# Fitting a minibinder to an MbtK/IucB-like acyltransferase domain

How does a small protein grip a surface where aromatic and aliphatic side chains lie among charged and polar ones? It has to cover greasy groups without stripping water from charges that it cannot partner. That is the problem posed by this site on an acyltransferase MbtK/IucB-like conserved domain-containing protein from Pseudomonadota.

Target sequence, possibly one domain of the protein: MTELIYPARQRPALNPDLALRDLNLDTDIAILHPWYQMDYAHFWNMQNMTPEATRAFYADALASGAMRAYMGFYRGEPAFVVERYEPRLDEVSTRYEVADGDVGMHFFVAPSSAPIRNFTRDVLRVVMAFMFDHCQAKRVVVEPDIRNTKVHRLNHQVGFVDSAVIQLSWKTAQLSFCTASDFAQTLEG

Starting minibinder, 63 residues: MEFPFASQEEIRERLRERVEAGDIAGAERFLLRLLERAREEGMNPAFVAFTLWRLLREVKKEQ

Modelled complex:
Amino acid sequence: MTELIYPARQRPALNPDLALRDLNLDTDIAILHPWYQMDYAHFWNMQNMTPEATRAFYADALASGAMRAYMGFYRGEPAFVVERYEPRLDEVSTRYEVADGDVGMHFFVAPSSAPIRNFTRDVLRVVMAFMFDHCQAKRVVVEPDIRNTKVHRLNHQVGFVDSAVIQLSWKTAQLSFCTASDFAQTLEG
Amino acid sequence: MEFPFASQEEIRERLRERVEAGDIAGAERFLLRLLERAREEGMNPAFVAFTLWRLLREVKKEQ
């Protein structure tokens, strides 16, 4: 059993039913891979892959030191995944001047047959708190595809401020940033 | 990850030639041509981009 590294109940403003642990390559690919093949997961960009290719991606990424990945849980059941990455080691660093303390983030929430009001926002709030509390981010960096209008709205809700639209080698993205202060202010309401 | 048109080591060597010559822009253009070729072969674009940019980063670090 891999121990939880971030139980959200440790912060009163977060949904207490959420928690994170490190991704486990031995057990988690069987969970993540089917999520990624659904039409719902189109913007996650892990489609048209075998389970072996999915595992190889994470194995390579983790071994490189450029990324860490985390499995997220709702009431003990797998529900989301978080990736943190070093912008200095990513293509994004060719498109903006990386500042000390910048930490990159991607997150994916599994589809649910039983919708929970505001669930994805609750997850993103936990992810942001995790980035600042555990990952020592001074500023969180995201670069979602410009066409992903739902994630742009969610990002604004948790304090992201849009910067330039940038052209990466495989997508056009909205570069956006969130400081700890920006995020904290969204929790005061 | 294996490409159908070249091994990772072959790709590293071609990137290294350009980086050692100080031609970082040329290394990036070569990388972008490989990305386009891999996409034409039906490979996943995000995975390919991640792999190719990692190879370039590793070669630059050797300097």
């Amino acid at each position: 059993m891999t121990e939880l590294i971030y139980p959200a109940r440790q912060r009163p403003a977060l949904n207490p039913d959420l928690a994170l642990r490190d991704l486990n390559l031995d057990t988690d690919i069987a969970i993540l891979h089917p999520w990624y093949q659904m039409d719902y997961a189109h913007f996650w960009n892990m489609q048209n892959m075998t389970p072996e290719a999915t595992r190889a991606f994470y194995a390579d990424a983790l071994a490189s030191g450029a990324m860490r990945a985390y499995m997220g849980f709702y009431r003990g059941e797998p529900a989301f995944v978080v990736e943190r990455y070093e912008p200095r080691l990513d293509e994004v660093s060719t498109r903006y001047e990386v500042a000390d303390g910048d930490v990159g983030m991607h997150f994916f929430v599994a589809p649910s047959s039983a919708p929970i009001r505001n669930f994805t926002r609750d997850v993103l709030r936990v992810v942001m708190a995790f980035m600042f509390d555990h990952c020592q981010a001074k500023r969180v960096v995201v670069e979602p595809d410009i066409r992903n209008t739902k994630v742009h709205r969610l990002n604004h809700q948790v304090g992201f401020v849009d910067s330039a639209v940038i052209q990466l080698s495989w997508k056009t993205a909205q570069l956006s940033f969130c400081t700890a202060s920006d995020f904290a202010q969204t929790l005061e309401g | 990850m294996e490409f159908p048109f070249a091994s990772q080591e072959e790709i590293r060597e071609r990137l290294r030639e350009r980086v050692e010559a100080g031609d970082i822009a040329g290394a990036e253009r070569f990388l972008l041509r490989l990305l386009e070729r891999a996409r034409e072969e039906g490979m996943n674009p995000a995975f390919v981009a991640f792999t190719l940019w990692r190879l370039l980063r590793e070669v630059k670090k050797e300097q």

All structures and outcomes here are computed predictions, not experimental measurements. Each variant is made from, and compared with, the best design so far, called the parent. Mutations are always in the binder.

## 1. E28Q

Is complex formation with the target favoured or disfavoured by E28Q?

Result: Disfavoured, in the prediction. The mutation removes a negative charge from helix 2. Neither parent nor variant can be placed reliably on the target, so contacts offer no explanation.

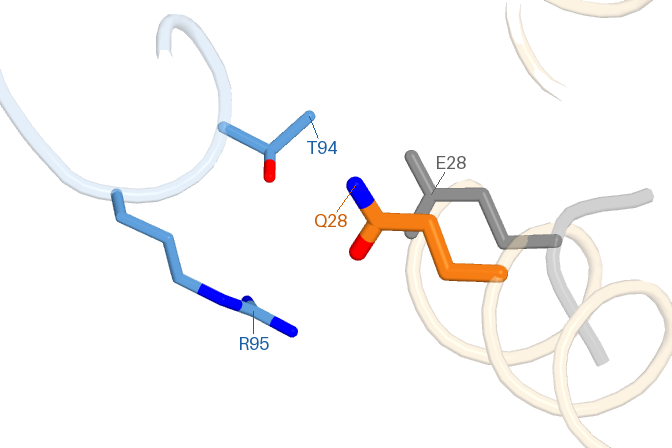
E28Q near target Thr94 and Arg95, with the old side chain gray, the new one orange and target residues blue. Dashes in these pictures mark polar contacts in a single prediction; a bond that most other predictions lack is treated as absent in the text.

## 2. W53F

What does W53F do to affinity for the target?

Result: It leaves predicted affinity about the same, and the parent stays. This helix 3 position remains aromatic but loses its hydrogen-bond donor. With both binding modes uncertain, the tie says little about the ring's role.

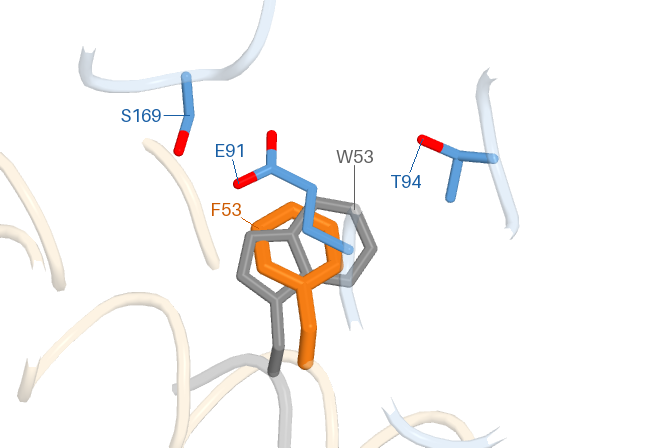
W53F with target Glu91, Thr94 and Ser169.

## 3. R39M

Does the R39M variant lose or gain affinity relative to the parent?

Result: It is predicted to lose affinity. A flexible hydrophobic side chain replaces a positive one in helix 2, but there is no dependable complex to show why that hurts.

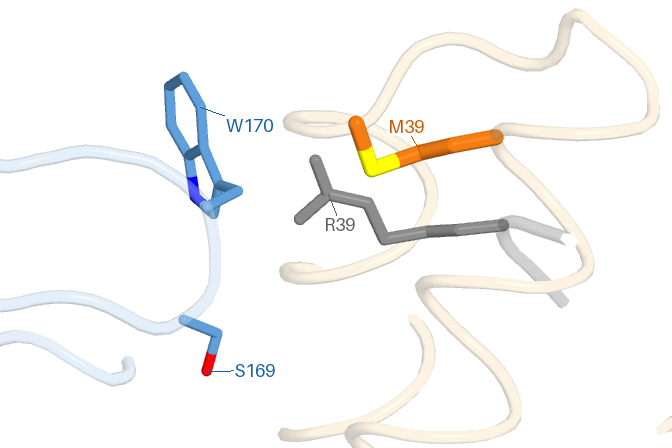
R39M with target Ser169 and Trp170.

## 4. R57D

Is R57D deleterious to binding of the target?

Result: Yes, it is computed to be deleterious. Reversing this charge in helix 3 leaves the binder's placement unresolved, and the cause of the loss unclear.

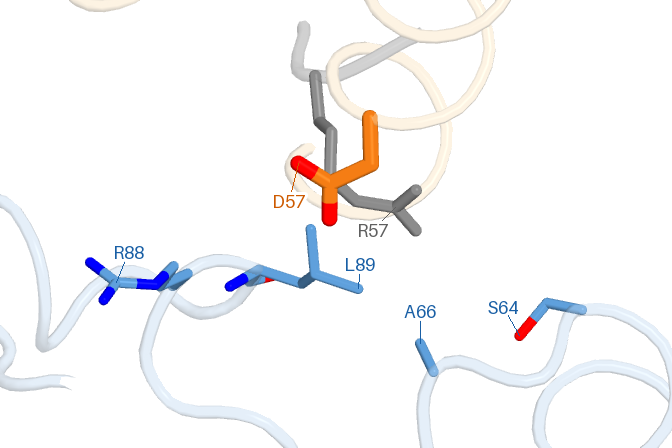
R57D with target Ser64, Ala66, Arg88 and Leu89.

## 5. N44V

Does N44V favour or disfavour complex formation?

Result: Neither; predicted formation is essentially unaffected. A polar loop residue becomes branched and nonpolar without settling how the binder docks, and the mutation is not kept.

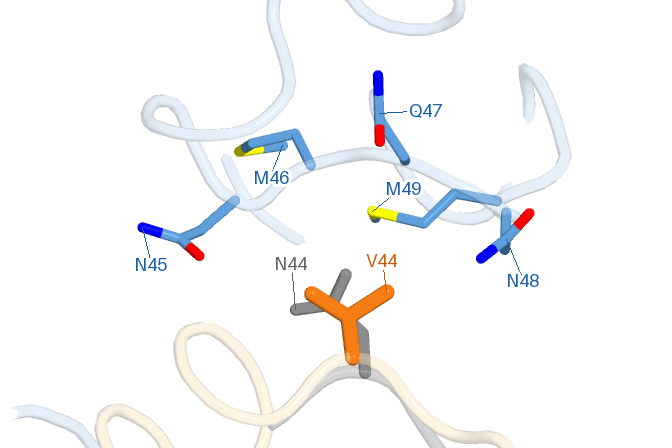
N44V with target Asn45, Met46, Gln47, Asn48 and Met49.

## 6. W53K

How does W53K affect affinity?

Result: It lowers modelled affinity. A flexible cation replaces the large ring in helix 3. Neither design docks convincingly, so no particular contact can be blamed.

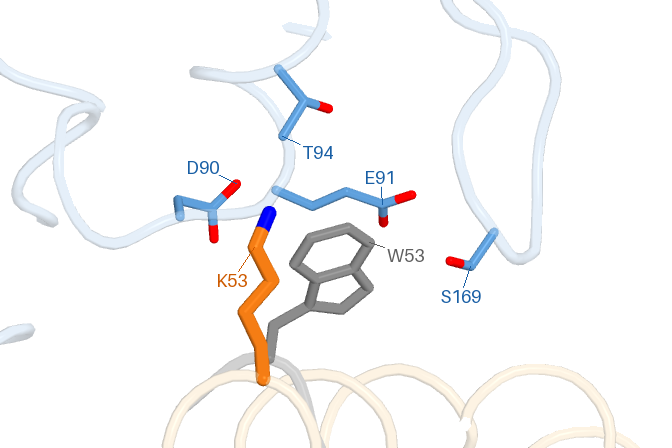
W53K with target Asp90, Glu91, Thr94 and Ser169.

## 7. R57A

Does the R57A variant lose or gain affinity?

Result: It gains a great deal of predicted affinity and becomes the parent. The binder now takes a well-defined position, with Ala57 in helix 3 resting against target Leu89. Since aspartate does worse than arginine here, removing the positive charge is not enough. A small, uncharged side chain probably suits this hydrophobic neighbour better than either charge.

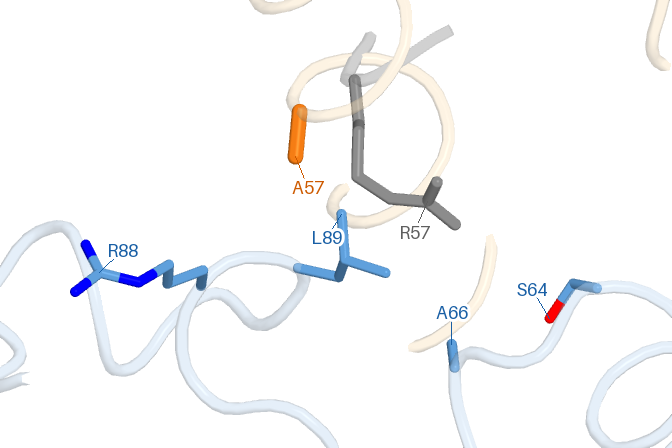
R57A with target Ser64, Ala66, Arg88 and Leu89.

## 8. L35F

Is L35F deleterious to binding?

Result: No, it is predicted to be neutral, and leucine stays. In helix 2, Leu35 touches target Ser169, while phenylalanine also reaches target Trp170. Elsewhere, binder Met1 gains contacts with target Ala56 and Phe57, but binder Asn44 loses hydrogen bonds to the backbone of target Asn45 and Gln47. The gains and losses may cancel.

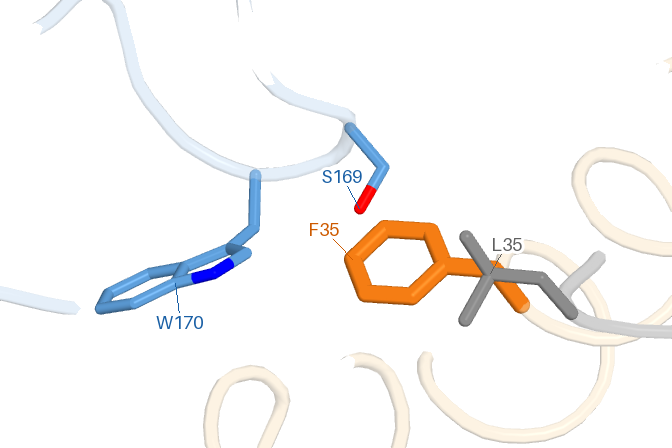
L35F with target Ser169 and Trp170.

## 9. R54V

Is complex formation favoured or disfavoured by R54V?

Result: Strongly disfavoured, as modelled. Arg54 in helix 3 forms a salt bridge with target Asp60 and lies against target Ser64 and Ala66. Valine has neither the charge nor the reach for that, which may be why the variant has no reliable placement.

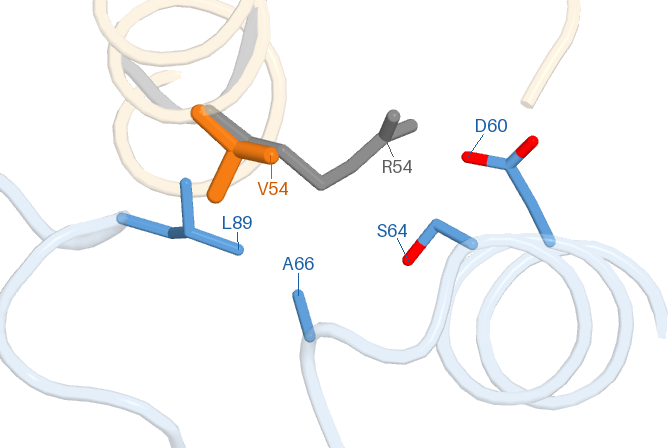
R54V overlaid on the parent's pose, with target Asp60, Ser64, Ala66 and Leu89.

## 10. F50Y

What does F50Y do to affinity?

Result: It lowers predicted affinity. Phe50 in helix 3 nestles among target Phe57, Ala61, Ala66 and Met67, whereas tyrosine keeps only Phe57 and Ala61. The added hydroxyl seems a poor match for this nonpolar pocket.

Elsewhere, binder Arg39 gains a hydrogen bond to the backbone of target Ser169. However, binder Gln8, Asn44 and Arg54 lose contact with target Asp60, Met49 and Ala66, respectively.

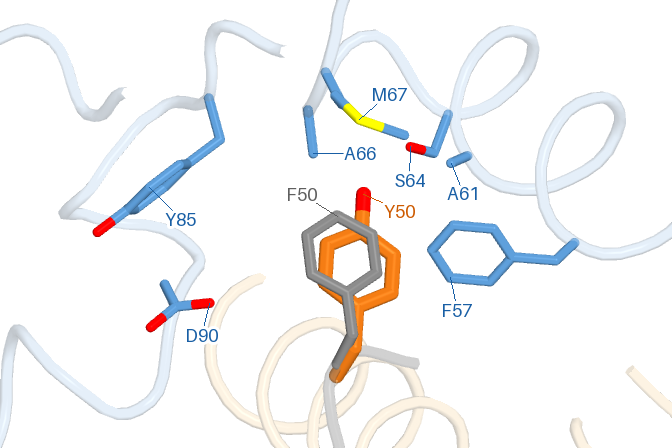
F50Y with target Phe57, Ala61, Ser64, Ala66, Met67, Tyr85 and Asp90.

## 11. W53K

Does W53K lose or gain affinity now that the parent carries Ala57?

Result: It suffers a large loss of computed affinity. In this parent, Trp53 hydrogen-bonds to target Glu91 and presses against both that residue and target Thr94. Lysine could in principle pair with the glutamate, yet the binding mode becomes uncertain. Opposite charge apparently cannot replace a broad, rigid ring.

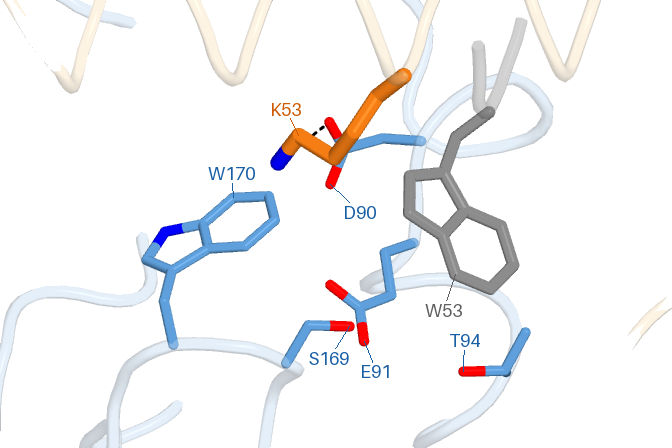
W53K with target Asp90, Glu91, Thr94, Ser169 and Trp170.

## 12. G42L

Is G42L deleterious to binding?

Result: Yes, severely so in the prediction. Loop residue Gly42 only grazes target Asn48, so contacts do not explain why the variant no longer docks clearly. The loop may need a backbone shape that glycine adopts more easily than leucine.

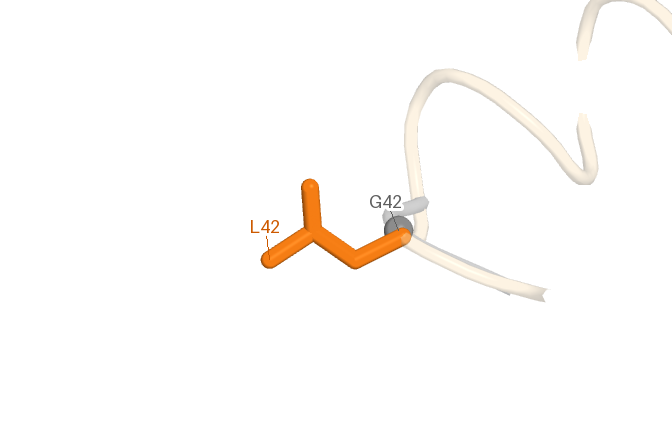
G42L overlaid on the parent's pose, with no target residue close enough to draw.

## 13. W53M

Does W53M favour or disfavour complex formation?

Result: It is predicted to disfavour it greatly. Methionine is hydrophobic but lacks both the flat ring and the NH that bonds to target Glu91, and the binder loses its defined placement. Taken with lysine, this suggests that neither greasiness nor charge alone suffices. The earlier tie with phenylalanine involves a parent with no clear interface to lose.

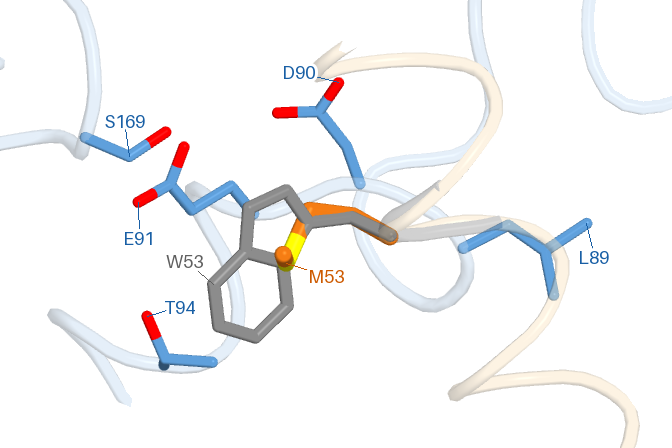
W53M overlaid on the parent's pose, with target Leu89, Asp90, Glu91, Thr94 and Ser169.

## 14. P45D

How does P45D affect affinity?

Result: It raises predicted affinity greatly and joins R57A in the new parent. Proline and aspartate both just brush target Trp170, so contacts do not account for the gain. Binder position 45 begins helix 3, where a negative side chain may stabilise the helix's partially positive amino end.

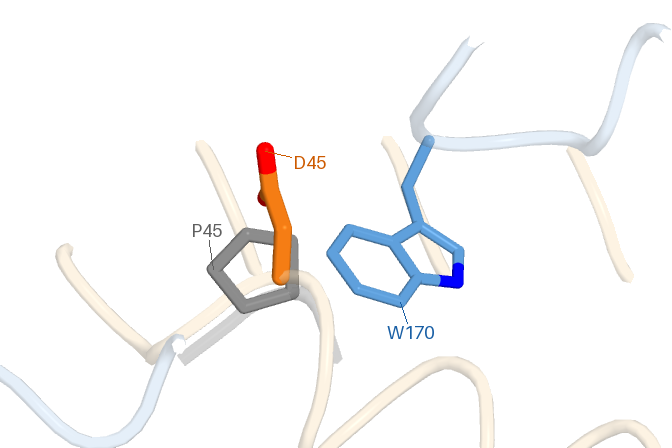
P45D with target Trp170.

## 15. F47P

Does the F47P variant lose or gain affinity?

Result: It makes a large gain in modelled affinity and becomes the parent. Binder Phe47 lies against target Met49 and Phe57, while proline meets target Met46 and Phe57. Proline is often tolerated in a helix's first turn, as here in helix 3, and its compact ring may let the binder seat differently.

Other contacts shift too. Binder Met1 gains a backbone hydrogen bond with target Ala56 and packing against target Phe57, and binder Leu35 picks up target Ser169. Binder Asn44 gives up its hydrogen bond to target Asn45 and its contact with target Met49.

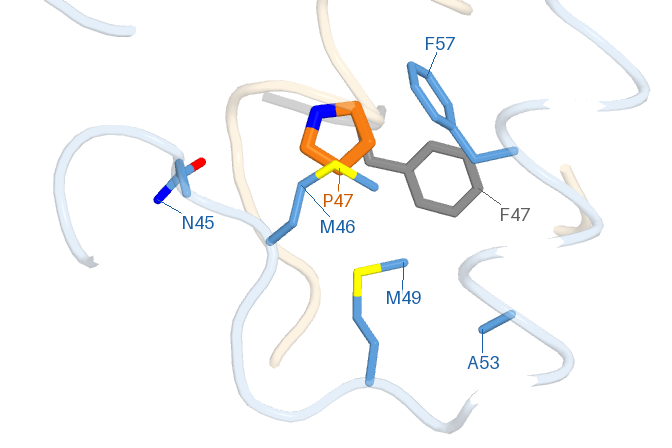
F47P with target Asn45, Met46, Met49, Ala53 and Phe57.

## 16. L32K

Is L32K deleterious to binding?

Result: No, it is computed to be neutral, and the parent stays. Lysine preserves this helix 2 position's contact with target Ser169. It also brings a positive charge near target Arg95, with no evident net cost.

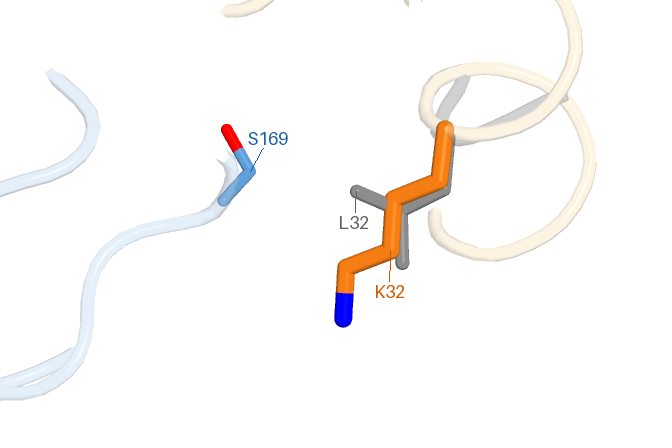
L32K with target Ser169.

## 17. L32N

Is complex formation favoured or disfavoured by L32N?

Result: Neither; predicted formation is about the same, and leucine is retained. The polar asparagine hardly reaches target Ser169, suggesting that leucine's contact there contributes little.

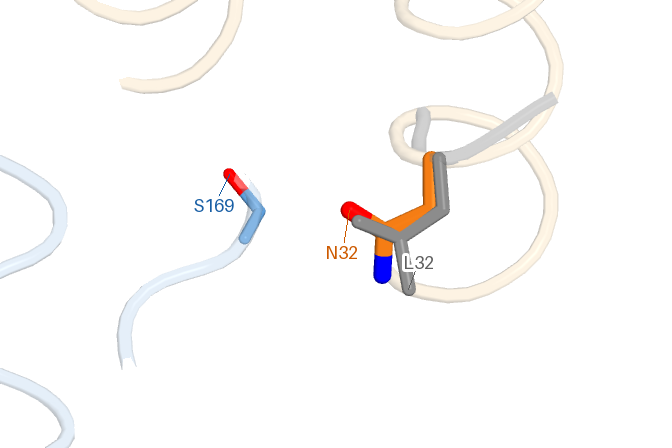
L32N with target Ser169.

## Which design ranks best overall?

The design carrying P45D, F47P and R57A ranks far above the start, and its interface is predicted with confidence.

Final sequence: MEFPFASQEEIRERLRERVEAGDIAGAERFLLRLLERAREEGMNDAPVAFTLWRLLAEVKKEQ

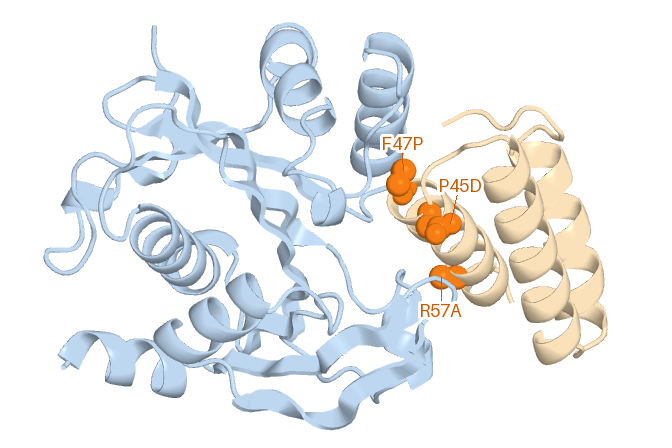
The whole final complex, with the target pale blue, the binder pale orange and the side chains changed by P45D, F47P and R57A as orange spheres.

## What does this target want from a binder?

The predictions favour an interface carried by helix 3. Binder Phe50 supplies a nonpolar ring for the pocket of target Phe57, Ala61, Ala66 and Met67. Binder Trp53 offers a broad ring to target Glu91 and Thr94, with hydrogen bonding to target Glu91 and Ser169 in the final model. Binder Arg54 provides a long positive side chain for target Asp60.

Around that core, the favoured binder residues are compact: alanine at 57 against target Leu89, proline at 47 against target Met46 and Phe57, aspartate at 45 where the helix begins, and glycine at 42 in the preceding loop. Binder positions 32 and 35 tolerate the replacements tried.

In the binder, the predictions argue against either charge at 57, a ring hydroxyl at 50, flexible non-aromatic side chains at 53, a short nonpolar one at 54, and leucine's bulk at 42.